Side-chain replacements in a minibinder against a bacterial globin

The target was a bacterial globin with this sequence: MKERSDAALMEATLAAVAETGIDIRHTLFERFFSAYPERHPAFLNLDAASRRMTDETLQILFGLATDEGWVWPLVAELVATHRNYGMLPTDEYDAFIDLAIDELGRAAGRAWTGAHAAAWRRQGEILKAMIRRALAEWESAMPGGRAATPA

The starting binder was: SREELRRLFEKLIDEIEALIRIAEAEGDDKSRFFARRLRRRRGNLKMLLNELYDDDDDDDDDERIEYFYRIYKFNSKYFYELYDEFYGYLVFQ

All structures and binding changes here were computed, not measured, and reflect a model's assessment of each variant's interface.

The first variant was p.Tyr67Trp + p.Lys77Arg. Binder Tyr67 lay against target Met142 and Ala147, and Lys77 formed a salt bridge with target Glu137. The variant was predicted to lose affinity. The model could not place it reliably, so neither replacement could be singled out.

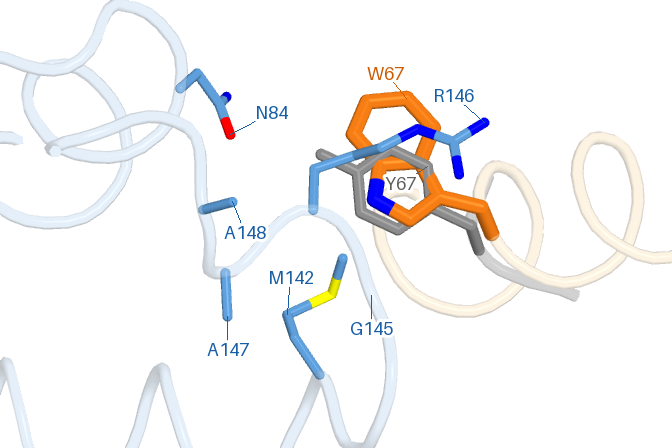
The p.Tyr67Trp site near target Met142 and Ala147, with the old side chain gray, the new one orange and target residues blue. Here and below, any dashes link polar atoms that lie close in one sampled model; some don't hold up in repeat predictions, and the text doesn't count them.

Next came p.Arg36Asn + p.Glu85Tyr. Binder Arg36 paired with target Asp55, while Glu85 rested on target Gly69 and Trp70. Predicted binding about matched the starting design, which remained the baseline. Asn36 made no lasting contact, whereas Tyr85 kept both neighbors and added a hydrogen bond to target Glu68. A loss and a gain may have canceled.

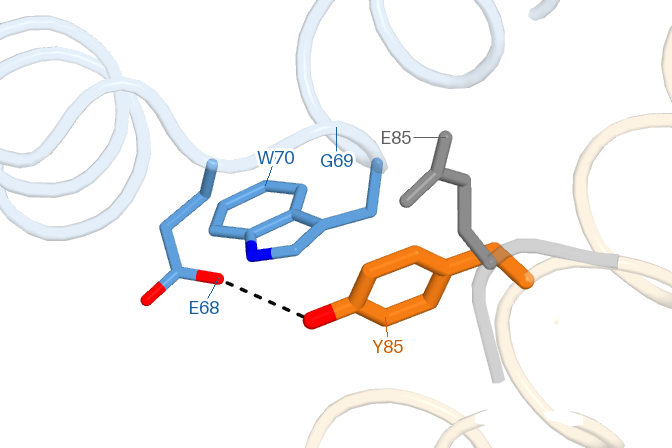
The p.Glu85Tyr replacement beside target Glu68, Gly69 and Trp70.

Then p.Glu85Tyr was tried alone, again replacing the glutamate beside target Gly69 and Trp70. In silico, it raised affinity and became the baseline. The tyrosine again hydrogen-bonded to target Glu68, probably suiting this acidic, aromatic patch better than a negative charge did. The comparison also implied that losing Arg36 had been costly.

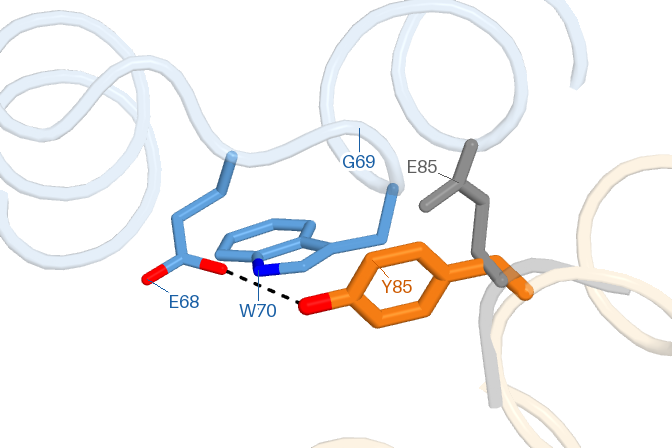
The lone p.Glu85Tyr replacement with target Glu68, Gly69 and Trp70.

In p.Arg41Leu + p.Tyr78Phe, the original Arg41 touched target Glu77. Tyr78 sat against target Trp72, Pro73 and Ala76 and hydrogen-bonded to Glu137. The change severely hurt predicted binding. No dependable complex emerged, and the effects of removing the two polar groups could not be separated.

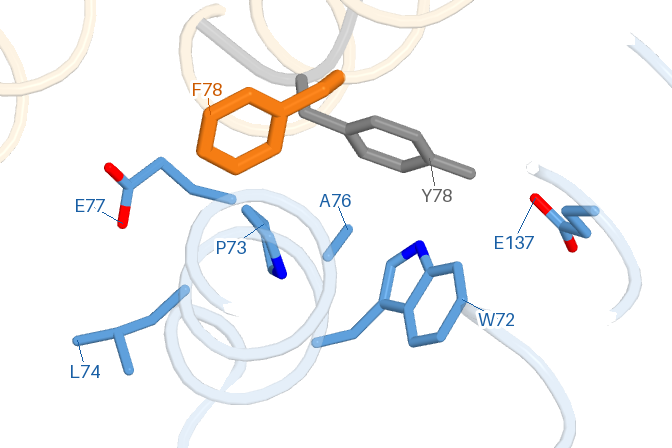
The p.Tyr78Phe site among target Trp72, Pro73, Ala76 and Glu137.

The p.Leu82Arg variant replaced a leucine nestled against target Trp70 and Pro73. It sharply compromised modelled affinity and left the binder's position uncertain. A long, charged side chain was presumably a poor fit for this nonpolar patch.

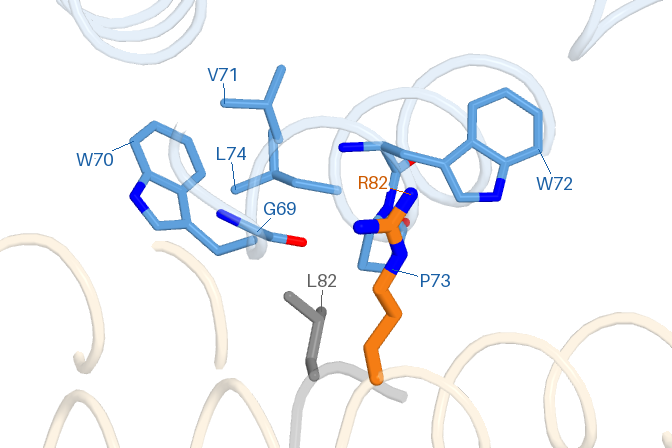
The p.Leu82Arg variant laid onto the earlier design's pose, near target Trp70 and Pro73.

With p.Met47His + p.Leu48Arg, the outgoing methionine only grazed target Asn84 and the leucine touched target Arg83. The variant was expected to lose affinity. His47 found no steady partner, and Arg48 hydrogen-bonded to Asn84. Placing a positive charge near Arg83 may have outweighed that bond, though neither replacement was tested alone.

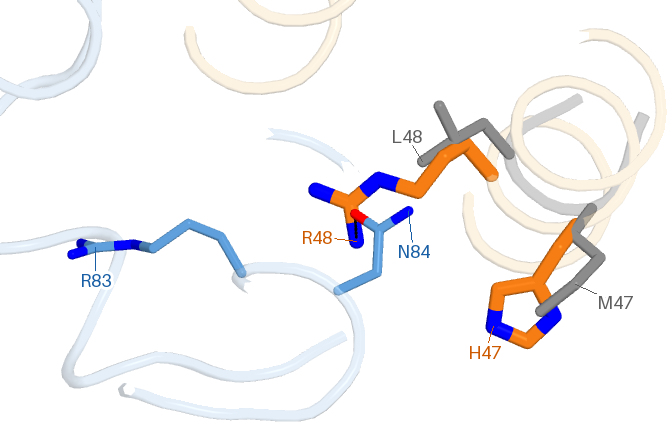
The p.Met47His + p.Leu48Arg pair near target Arg83 and Asn84.

The p.Lys30Gly replacement removed a lysine that formed a salt bridge with target Glu68. Versus the baseline, it was predicted to bind worse. No trustworthy arrangement was found. Glycine both loses the charge and tends to destabilize helices, and either could have mattered.

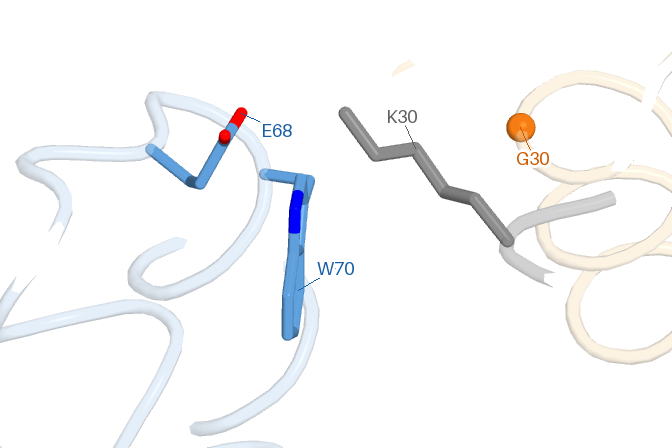
The p.Lys30Gly site near target Glu68 and Trp70.

Next was p.Asn44His + p.Asp62Pro. Binder Asn44 touched target Thr81, while Asp62 had no regular partner. In silico, the pair raised affinity, and both were carried forward. His44 still met Thr81 and Pro62 stayed clear of the target, so the contacts did not explain the gain.

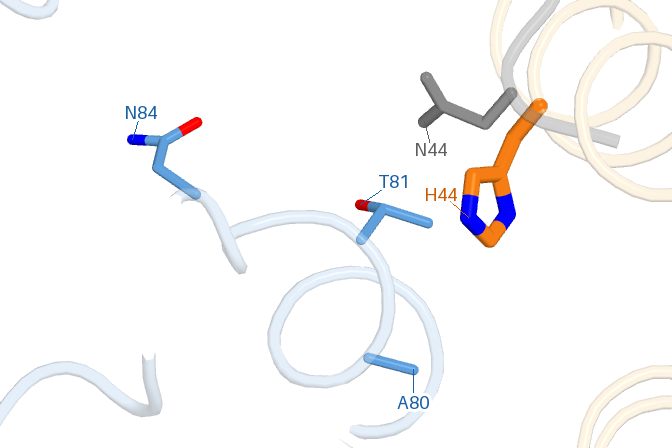
The p.Asn44His replacement beside target Ala80, Thr81 and Asn84.

On its own, p.Tyr78Phe removed the hydroxyl that bonded to target Glu137 from the ring lying on Trp72, Pro73 and Ala76. The change hurt predicted binding. Phenylalanine kept the ring contacts, which pointed to the lost hydrogen bond as the cause.

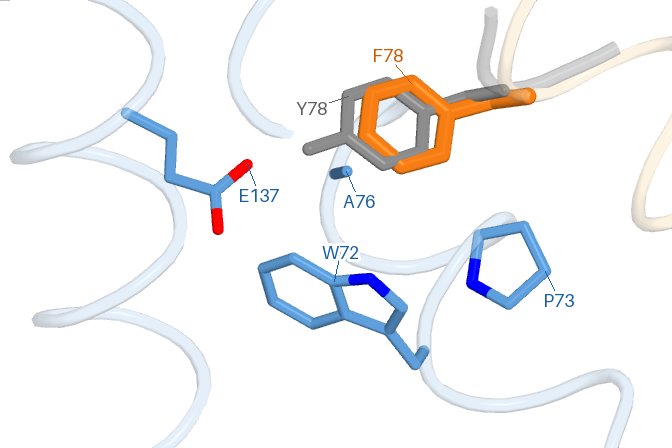
The p.Tyr78Phe replacement with target Trp72, Pro73, Ala76 and Glu137.

The p.Arg40Lys variant altered an arginine lying against target Arg52, despite their like charges. It compromised computed affinity. Lysine kept the same contact and the same charge clash. Arginine's flat guanidinium group can stack on another, which may have made it more tolerable here.

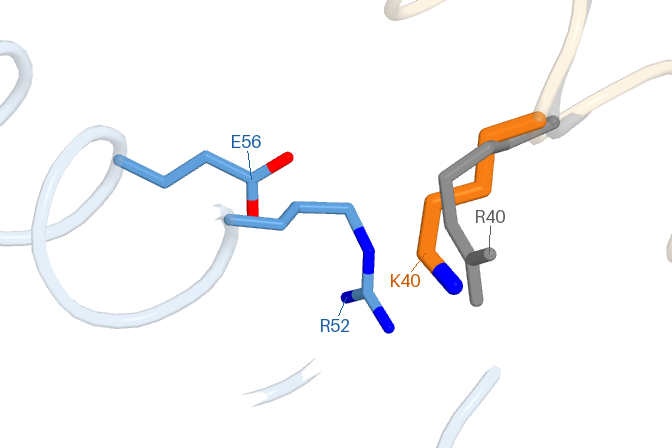
The p.Arg40Lys replacement near target Arg52 and Glu56.

In p.Arg41Ala, the arginine being replaced formed a salt bridge with target Glu77 and a hydrogen bond to its backbone. The variant was predicted to keep about the baseline's affinity and was not adopted. Alanine still touched Glu77, and binder Phe33 and Leu82 gained contacts. The arginine's polar bonds apparently offered little net benefit.

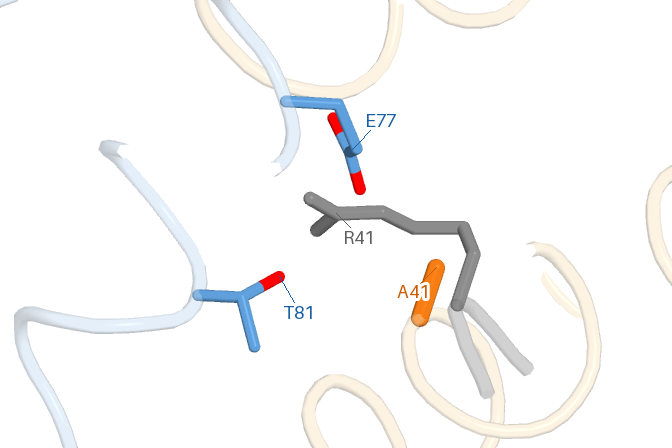
The p.Arg41Ala replacement beside target Glu77 and Thr81.

Then came p.Phe68Tyr + p.Arg70Ala. Binder Phe68 had no steady target contact, while Arg70 lay along target Met142 and Pro143 and bonded to the Ala141 backbone. The pair was predicted to bind better and became the baseline. Tyr68 stayed off the target and Ala70 still touched Met142. Binder Glu66 now reached target Pro143, and Tyr78 and Phe79 reached Glu77. The smaller residue may have let the helix settle closer, but neither replacement was isolated.

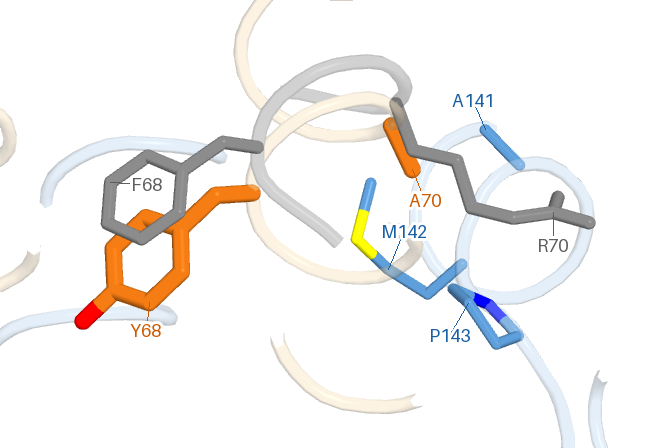
The p.Phe68Tyr + p.Arg70Ala pair, with target Ala141, Met142 and Pro143.

The p.Glu81Gln replacement changed a glutamate resting on target Pro73. In silico, affinity hardly moved, and the baseline stood. Glutamine made the same contact, suggesting that the charge mattered little.

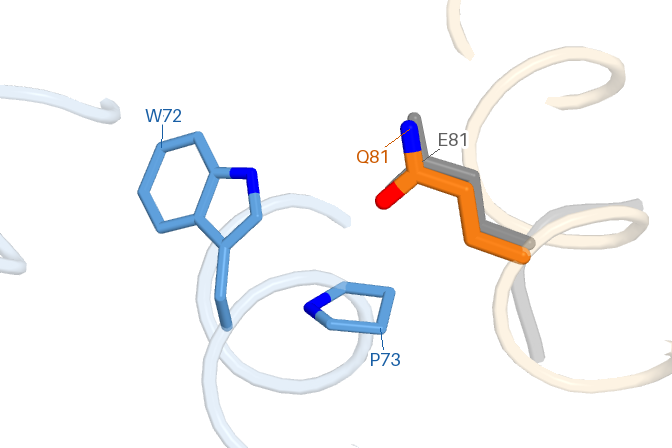
The p.Glu81Gln replacement beside target Trp72 and Pro73.

In p.Phe33Leu + p.Leu48Val, the original phenylalanine fitted against target Gln59, Trp70 and Leu74, while the leucine merely brushed target Asn84 and Tyr85. The change badly hurt predicted binding. The model settled on no reliable complex. Losing the well-embedded ring seemed the likelier cause, although valine's poor helix propensity could have contributed.

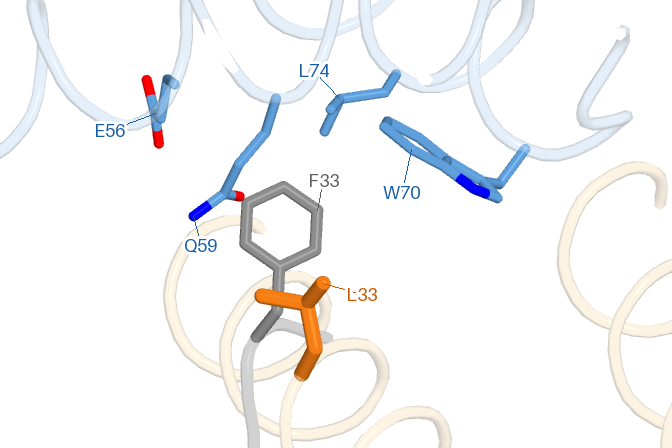
The p.Phe33Leu site among target Glu56, Gln59, Trp70 and Leu74.

The p.Glu63Leu + p.Tyr78Met variant changed a glutamate without steady target contacts and the tyrosine spanning target Trp72, Pro73, Ala76, Glu77 and Glu137. It greatly compromised modelled affinity. Leu63 found no partner, and Met78 retained only Pro73 and Ala76. Since phenylalanine had already cost something here, losing both ring and hydroxyl plausibly cost more, though Leu63 could not be ruled out.

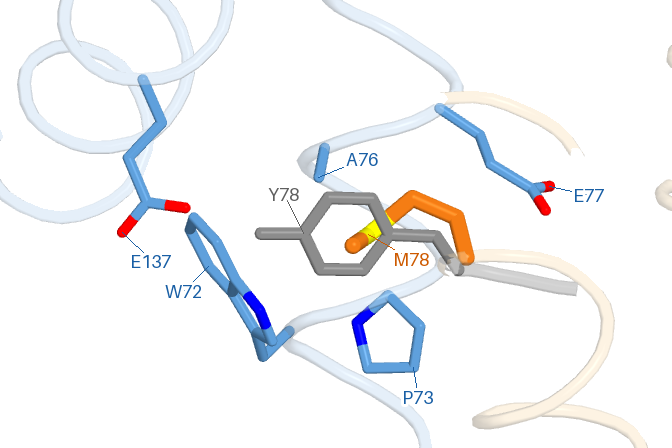
The p.Tyr78Met replacement with target Trp72, Pro73, Ala76, Glu77 and Glu137.

Next was p.Arg37His + p.Arg41Gln. Binder Arg37 paired with target Glu56 and touched Leu74, while Arg41 bonded to target Glu77 and Thr81. The variant was predicted to gain affinity, and both replacements were kept. His37 and Gln41 each hydrogen-bonded to Glu77, His37 still touched Leu74, and binder Glu51 gained a salt bridge with target Arg83. Shorter polar side chains may have fitted better, but their shares of the gain were unknown.

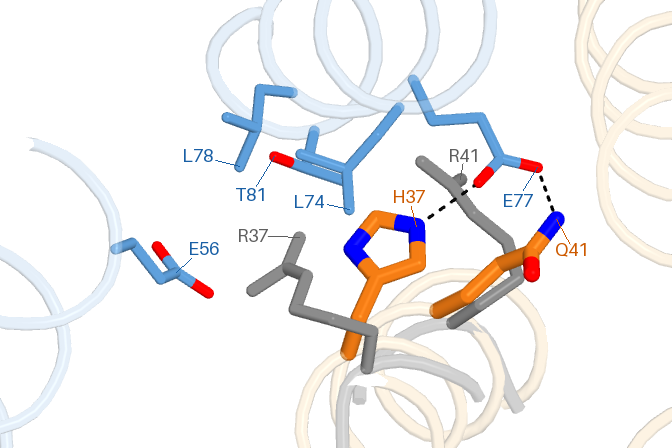
The p.Arg37His + p.Arg41Gln pair near target Glu56, Leu74, Glu77 and Thr81.

The p.Phe34Lys variant replaced a ring lying against target Trp70. Versus the baseline, it was expected to bind worse. Lysine made no stable contact, and binder Lys30 and Tyr85 both lost their bonds to target Glu68. The ring had probably helped hold that end of the interface in place.

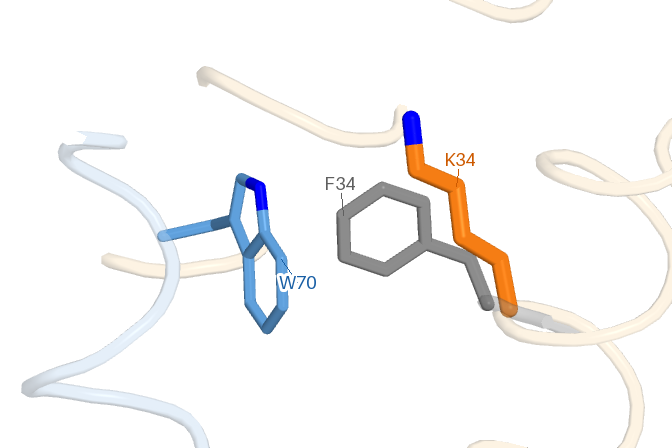
The p.Phe34Lys replacement near target Trp70.

The best design was therefore p.Arg37His + p.Arg41Gln + p.Asn44His + p.Asp62Pro + p.Phe68Tyr + p.Arg70Ala + p.Glu85Tyr. It had a confidently modelled interface and was predicted to bind far better than the starting design.

Its sequence was: SREELRRLFEKLIDEIEALIRIAEAEGDDKSRFFARHLRRQRGHLKMLLNELYDDDDDDDDPERIEYYYAIYKFNSKYFYELYDYFYGYLVFQ

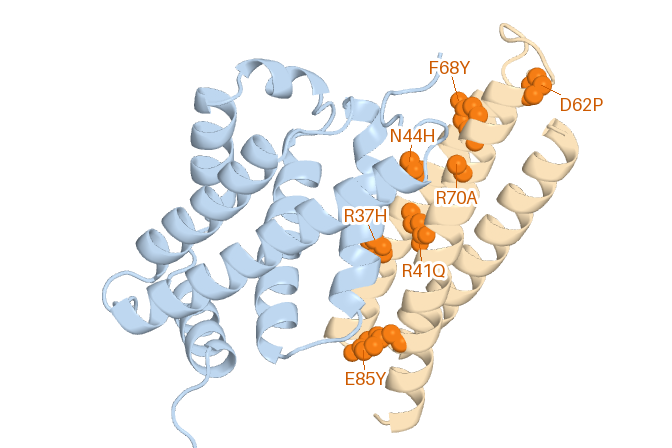
The final complex, with the target pale blue, the binder pale orange and side chains that differ from the start as orange spheres.

Overall, the predictions favored aromatic and nonpolar cover for target Trp70, Pro73 and Leu74, supplied by binder Phe33, Phe34 and Leu82. They also favored tyrosines at 78 and 85, whose hydroxyls reached target Glu137 and Glu68. Binder Phe74 lay against target Ala76, Ala80 and Trp138, but was never varied.

Around that core, the model preferred keeping binder Lys30 and Arg36 opposite target Glu68 and Asp55, and arginine over lysine at 40. Neutral hydrogen-bonding residues at 37 and 41 suited target Glu77, and His44 against Thr81 and a small Ala70 against Met142 were part of the best design, though all were introduced in pairs. Position 81 accepted glutamate or glutamine. The predictions argued against positive charges at 34 or 82, glycine at 30, stripping the hydroxyl from Tyr78 and, less certainly, shrinking Phe33.